# Reading an Acetyltransferase Surface Through Nanobody Variants

The target is a RimJ/RimL family protein N-acetyltransferase from Cytophagales, and the sequence shown may be one domain of it.

Target sequence: MTVIKLRPYRREDAENLVRYANNPGVTRGVRDSFPSPYTSADAQVWIAQCLEEPAASRQLNRAITLADELIGGIGVIPNGDVFRYSAEVGYWLGEPFWGQGYASDALRQITALAFAQTDLHRLYAGVFAFNQASMRVLEKAGYHREAIHQSAVYKEGQFWDEHLFVKFRG

Starting nanobody, numbered sequentially along the chain: EVQLVESGGGLVQAGGSLRLSCAASGSTFGSYMMRWYRQAPGKQRELVASIYRNGVTSYVDSVKGRFTISRDNAENTLYLQMNSLKPEDTAVYYCWDLENMPPGRSYWGQGTQVTVSS

The structures and the outcomes below are all computed, not measured, so every statement about binding is a prediction.

## Glycine in place of Asn100

Problem: Asn100 sits in CDR3 of the starting nanobody. What happens when glycine, which has no side chain, replaces it?

Solution: The substitution is predicted to be beneficial, and the variant becomes the best design so far. Asn100 packs against the target's Arg31 and Ser33 and hydrogen-bonds to Ser33. Gly100 only grazes those two residues, and neighboring contacts from Glu99 and Pro103 thin out as well. The gain therefore comes despite lost contact. Perhaps the smaller residue simply fits more easily here.

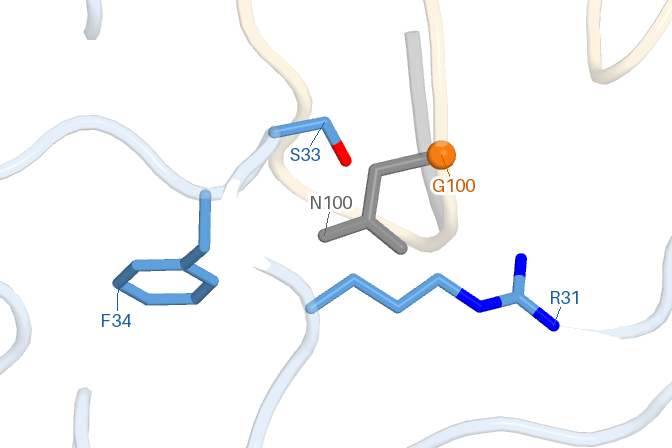
Glycine in place of Asn100, with the old side chain in gray, the new residue in orange and the target's Arg31, Ser33 and Phe34 in blue. In every panel, a dashed line is a polar contact in that particular model; the text counts only contacts that most of the models share.

## Tyrosine in place of Val56, phenylalanine in place of Pro102

Problem: This variant pairs a CDR2 substitution at Val56 with a CDR3 substitution at Pro102. Both bring in an aromatic ring. Do they improve on the best design so far?

Solution: Together they rank higher in the predictions, and both are carried forward. Val56 touches the target's Ala56 and Ser57; Tyr56 keeps those and adds Pro54. Pro102 rests on Trp46, whereas Phe102 moves onto Ile74, Gly75, Ile77, Val89 and Gly90, and its backbone hydrogen-bonds to Trp92. Larger aromatic side chains probably suit these largely nonpolar surroundings, but the pair is tested together, so neither can claim the gain.

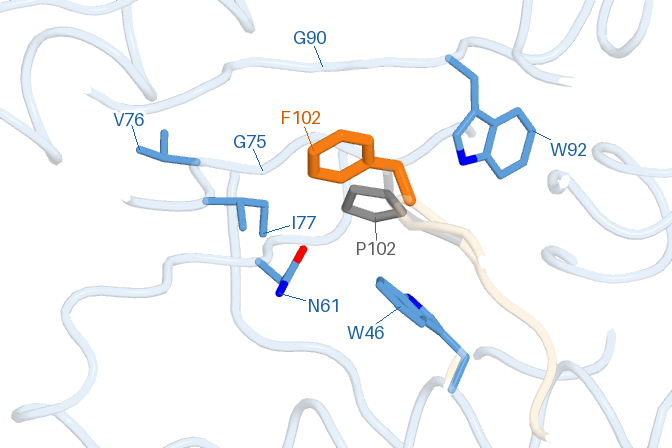
Phenylalanine in place of Pro102, near the target's Trp46, Asn61, Gly75, Val76, Ile77, Gly90 and Trp92.

## Asparagine in place of Ser31

Problem: Ser31 lies in CDR1. Does a somewhat larger polar side chain help at this position?

Solution: No; it is predicted to be harmful, and Ser31 stays. The serine has no steady contact with the target, and Asn31 manages only a light touch on the target's Arg31. Nothing in these contacts explains the drop.

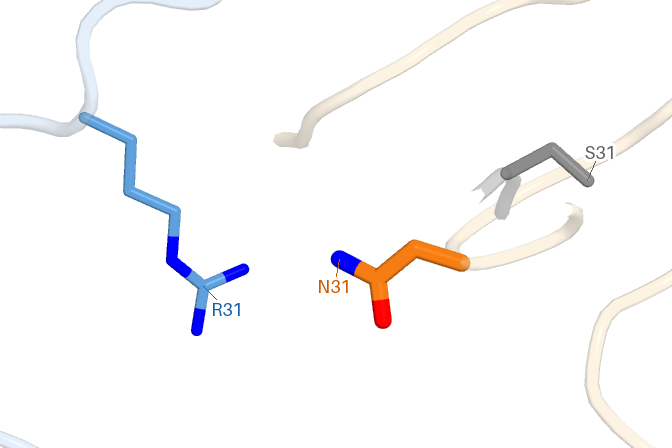
Asparagine in place of Ser31, with the old binder laid onto the new pose, beside the target's Arg31.

## Isoleucine in place of Phe102

Problem: Phe102 is now part of CDR3. Does the position need an aromatic ring, or will a branched aliphatic side chain serve?

Solution: The substitution is predicted to be roughly neutral, so the best design so far keeps Phe102. Ile102 still packs on Ile74 and Gly90, gives up Gly75, Ile77 and Val89, and picks up Tyr91 and Trp92. The backbone hydrogen bond to Trp92 survives. Since both side chains are nonpolar, greasiness may matter more here than aromaticity.

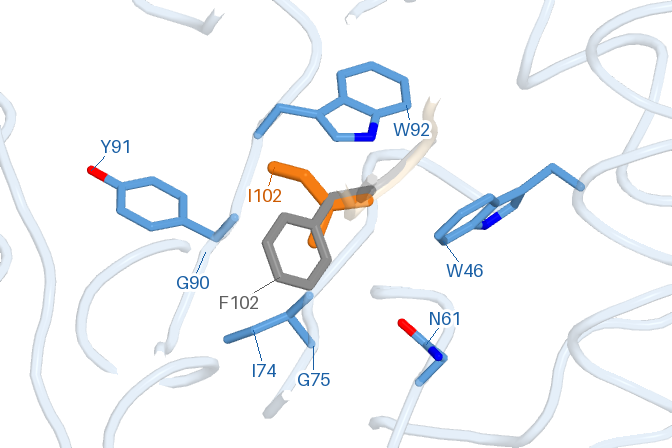
Isoleucine in place of Phe102, near the target's Trp46, Asn61, Ile74, Gly75, Gly90, Tyr91 and Trp92.

## Threonine in place of Glu99

Problem: Glu99 is an acidic CDR3 residue. Can a smaller, uncharged side chain take over?

Solution: The variant ranks lower in the predictions, and Glu99 is retained. Before and after, the residue makes only a faint contact with the target's Ser33. Elsewhere, the binder's Arg53 even gains a hydrogen bond to the backbone of Ile77. The contacts leave this result unexplained.

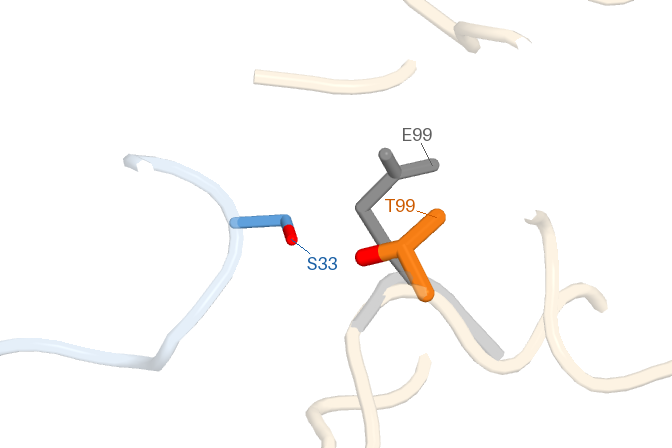
Threonine in place of Glu99, beside the target's Ser33.

## Asparagine in place of Tyr52, methionine in place of Asn54, serine in place of Leu98

Problem: Two CDR2 residues and one CDR3 residue change at once. Can the interface absorb all three?

Solution: The combination is predicted to be strongly deleterious, and none of it is kept. In the best design so far, Tyr52 packs on the target's Pro54, Ser57 and Gln59. Asn54 hydrogen-bonds to the backbone of Ser57 and touches Pro78 and Asn79, while Leu98 covers Trp46 and Gln49. The model finds no dependable placement for the variant, so its new contacts cannot be read. Losing aromatic and nonpolar surface may contribute, but the three effects cannot be separated.

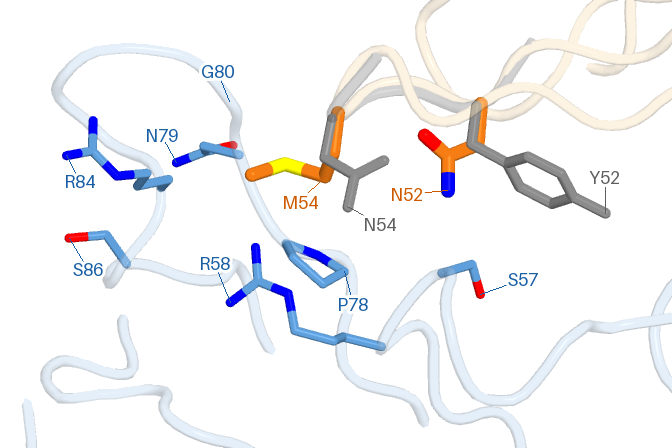
Asparagine in place of Tyr52 and methionine in place of Asn54, with the variant laid onto the earlier design's pose, near the target's Ser57, Arg58, Pro78, Asn79, Gly80, Arg84 and Ser86.

## Phenylalanine in place of Asn54, methionine in place of Leu98, serine in place of Gly100

Problem: Here CDR2 gains a ring at Asn54, while CDR3 changes at Leu98 and Gly100. Does more side chain mean a better design?

Solution: Not in this case: the variant is predicted to be deleterious and is set aside. Met98 adds the target's Val45 to Trp46 and Gln49, and Ser100 hydrogen-bonds to the backbone of Ser33. Yet Phe54 loses the side-chain hydrogen bond to Ser57's backbone, and the binder's Tyr52 lets go of Pro54 and Ser57. The loss of Asn54's polar group may matter, though the shared test cannot prove it.

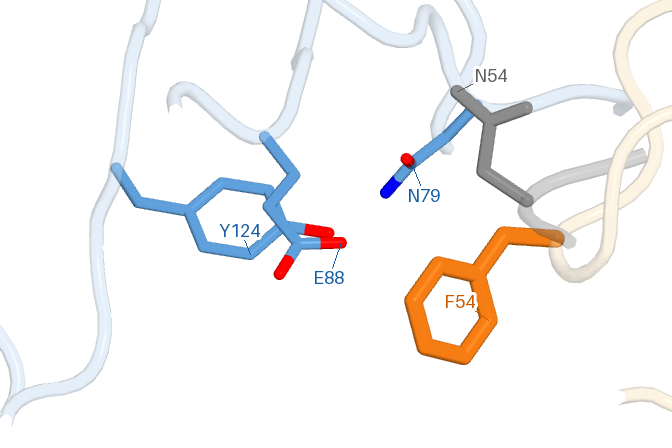
Phenylalanine in place of Asn54, with the old binder laid onto the new pose, near the target's Asn79, Glu88 and Tyr124.

## Aspartate in place of Tyr56

Problem: Tyr56, in CDR2, arrived alongside Phe102. What if a short, negatively charged side chain takes its place?

Solution: This substitution is predicted to be harmful, so Tyr56 remains. The tyrosine packs on the target's Pro54, Ala56 and Ser57, while Asp56 has no steady contact. Nearby, Tyr52 leaves Ser57 and Asn54 loses its hydrogen bond to that residue's backbone. A likely reason is that aspartate is too small and too polar to replace the ring's contact.

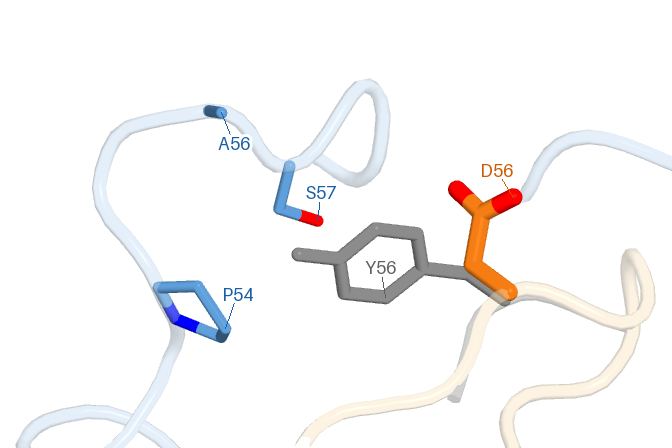
Aspartate in place of Tyr56, near the target's Pro54, Ala56 and Ser57.

## Arginine in place of Pro103, lysine in place of Arg105

Problem: Both substitutions fall late in CDR3. One introduces a positive charge and the other swaps one positive residue for another. Are they tolerated?

Solution: The pair ranks far lower in the predictions and is not adopted. Pro103 packs among the target's Phe34, Tyr38, Trp46 and Trp92. Arg105 forms a salt bridge with Asp42 and hydrogen-bonds to the backbone of Pro37. With the variant's pose unreliable, what replaces these is unknown. A long charged side chain may be a poor match for the aromatic surroundings of position 103, but the lysine's share stays open.

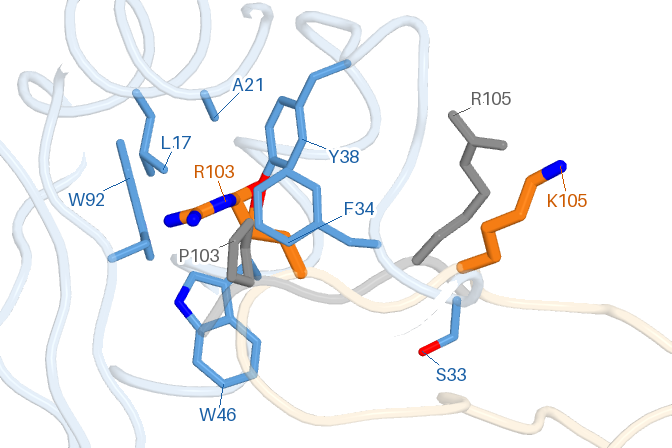
Arginine in place of Pro103 and lysine in place of Arg105, near the target's Leu17, Ala21, Ser33, Phe34, Tyr38, Trp46 and Trp92.

## Glycine in place of Leu98, proline in place of Met101, glycine in place of Pro103

Problem: This variant trims CDR3 at two positions and puts a proline between them. Does the loop still serve the interface?

Solution: It does: the trio is predicted to be beneficial and becomes the best design so far. Gly98 abandons Trp46 and Gln49, and Pro101 trades Glu88 for Arg31 while holding Ile77. Gly103 gives up the aromatic packing, but its backbone hydrogen-bonds to Tyr38. Meanwhile the binder's Arg35 gains hydrogen bonds to the backbone of Gln49 and Glu52. Smaller residues may let the loop sit differently, but no single substitution can be credited.

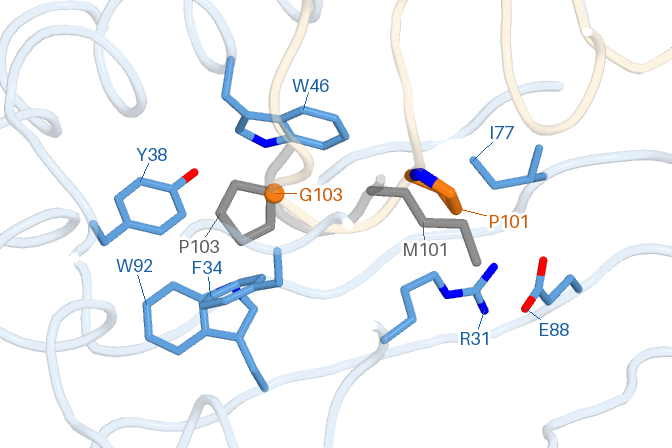
Glycine in place of Pro103 and proline in place of Met101, near the target's Arg31, Phe34, Tyr38, Trp46, Ile77, Glu88 and Trp92.

## Glutamate in place of Tyr32, aspartate in place of Arg53

Problem: Tyr32 in CDR1 and Arg53 in CDR2 both become acidic. How does the target respond to added negative charge?

Solution: The variant is predicted to be severely deleterious, and both original residues stay. Tyr32 packs on the target's Trp46, Gln49, Gln59 and Ile77 and hydrogen-bonds to both glutamines. Arg53 packs on Ile77 and pairs with Glu88 in a salt bridge, although the target's Arg31, of like charge, is close. No trustworthy pose emerges for the variant. An acidic residue facing Glu88 would probably repel it, but the two substitutions are not separated.

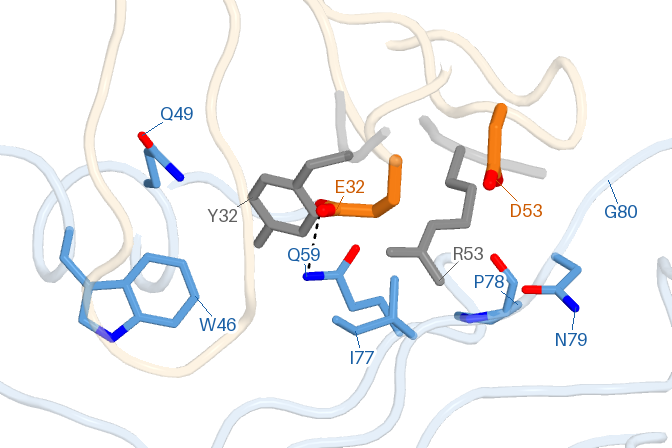
Glutamate in place of Tyr32 and aspartate in place of Arg53, near the target's Trp46, Gln49, Gln59, Ile77, Pro78, Asn79 and Gly80.

## Tyrosine in place of Arg35, glutamate in place of Gly103

Problem: Arg35 in CDR1 loses its charge, while Gly103 in CDR3 acquires a negative one. Can the best design so far accommodate both?

Solution: Together they are predicted to be very harmful, and neither goes forward. Arg35 makes a salt bridge with the target's Glu52 and hydrogen-bonds to the backbone of Gln49 and Glu52; Gly103 offers its backbone to Tyr38. The variant's own contacts remain uncertain. Tyrosine cannot supply the charge that pairs with Glu52, which may be part of the problem.

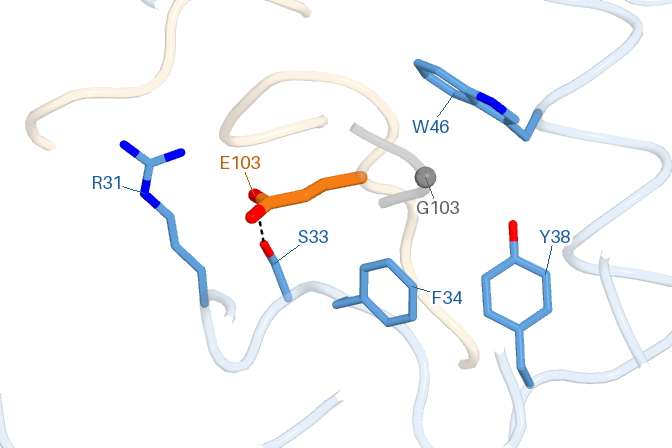
Glutamate in place of Gly103, near the target's Arg31, Ser33, Phe34, Tyr38 and Trp46.

## Arginine in place of Tyr52

Problem: Tyr52 in CDR2 lies close to acidic target residues. Would a positive charge do better than the ring?

Solution: The predictions rank it lower, and Tyr52 is kept. Arg52 does gain a salt bridge with the target's Glu53 and still packs on Pro54 and Gln59. However, it loses Ser57 and the tyrosine's hydrogen bond to Glu52's backbone, and Arg35 loses its own hydrogen bond there. The new charge pairing apparently does not repay these losses.

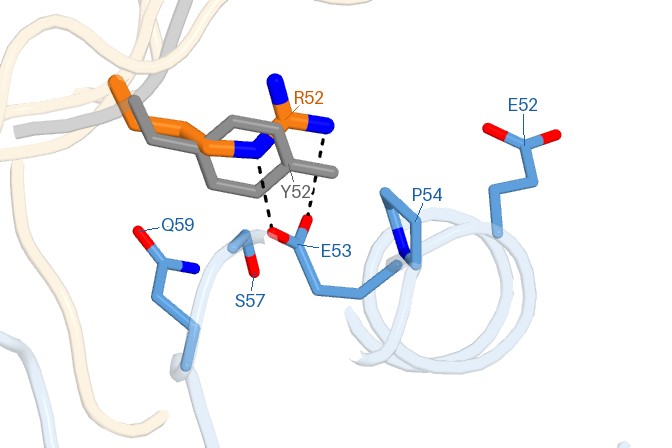
Arginine in place of Tyr52, near the target's Glu52, Glu53, Pro54, Ser57 and Gln59.

## Tyrosine in place of Gly103

Problem: Gly103 in CDR3 has aromatic target residues nearby. Should a ring fill the space?

Solution: The substitution is predicted to be highly deleterious, so the glycine stays. Tyr103 does pack on the target's Val30, Phe34 and Trp92, but the backbone hydrogen bond to Tyr38 disappears. Hydrogen bonds from Arg35 and Tyr52 to Glu52's backbone, and from Arg105 to Asp32's backbone, go too. The bulky side chain probably disturbs more than it adds.

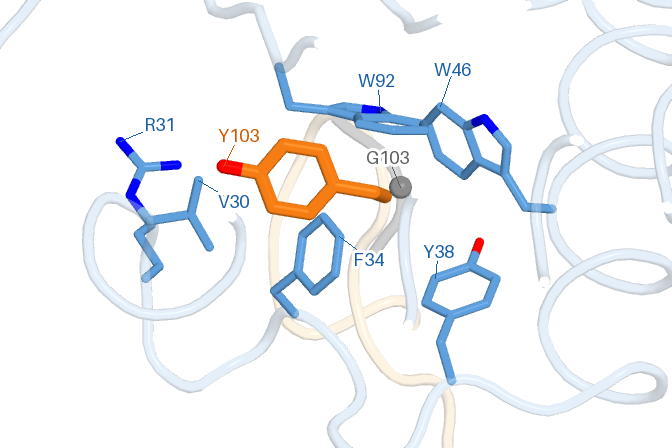
Tyrosine in place of Gly103, near the target's Val30, Arg31, Phe34, Tyr38, Trp46 and Trp92.

## Asparagine in place of Arg53, glutamine in place of Pro101, serine in place of Gly103

Problem: One CDR2 and two CDR3 positions become small or medium-sized polar residues. Does added hydrogen-bonding capacity help?

Solution: The variant is predicted to be far worse, and the best design so far is unchanged. Gln101 gains many contacts, including a hydrogen bond to the target's Tyr38 and packing on Phe34 and Trp46. But the whole pose shifts, Asn53 lacks the salt bridge to Glu88, and Tyr32 and Arg35 lose ties to Gln49. The missing positive charge may weigh heavily, though the three changes are entangled.

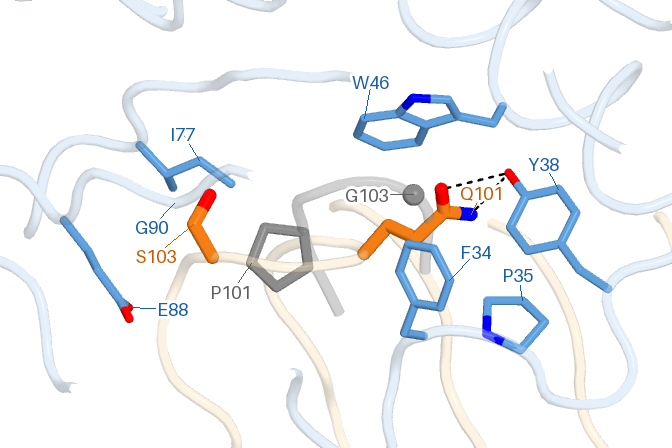
Glutamine in place of Pro101 and serine in place of Gly103, near the target's Phe34, Pro35, Tyr38, Trp46, Ile77, Glu88 and Gly90.

## The final design

The overall best is the variant that introduced Gly98, Pro101 and Gly103, which also carries Tyr56, Gly100 and Phe102. It is predicted to rank far above the starting nanobody.

Final nanobody: EVQLVESGGGLVQAGGSLRLSCAASGSTFGSYMMRWYRQAPGKQRELVASIYRNGYTSYVDSVKGRFTISRDNAENTLYLQMNSLKPEDTAVYYCWDGEGPFGGRSYWGQGTQVTVSS

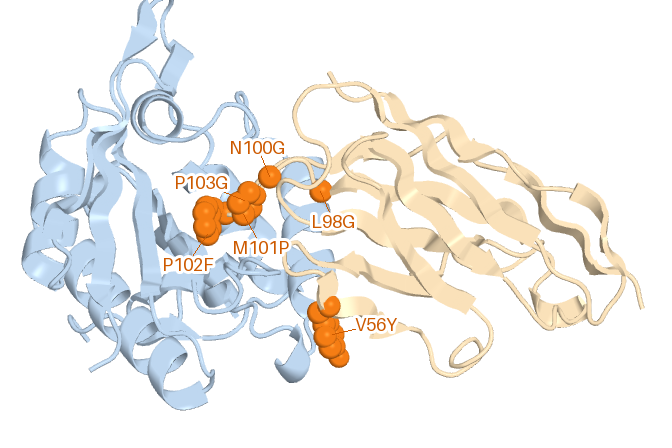
The whole final complex, with the target in pale blue, the binder in pale orange and the side chains that differ from the start as orange spheres.

## What this target wants from a binder

The predictions favor positive charge facing the target's acidic residues: Arg35 toward Glu52 and Arg53 toward Glu88. Every variant that removes either one falls sharply, though always with other substitutions present.

They also favor aromatic side chains in CDR1 and CDR2. Tyr52 outranks arginine and Tyr56 outranks aspartate, each in a single substitution. Tyr32 looks valuable too, but is tested only in company. Asn54 appears to suit its polar role beside Ser57, with the same caution.

In CDR3, position 102 wants a nonpolar side chain, and phenylalanine and isoleucine serve about equally. Position 103 favors glycine: tyrosine alone is very costly there, and glutamate and serine fail in combinations. Gly100 outranks asparagine. Keep Glu99 and Ser31 as well, even though their contacts do not show why. The separate merits of Gly98, Pro101 and Arg105 remain unsettled.

Above all, avoid acidic residues where the target is acidic, avoid bulk at position 103, and do not assume that more contacts mean a better design.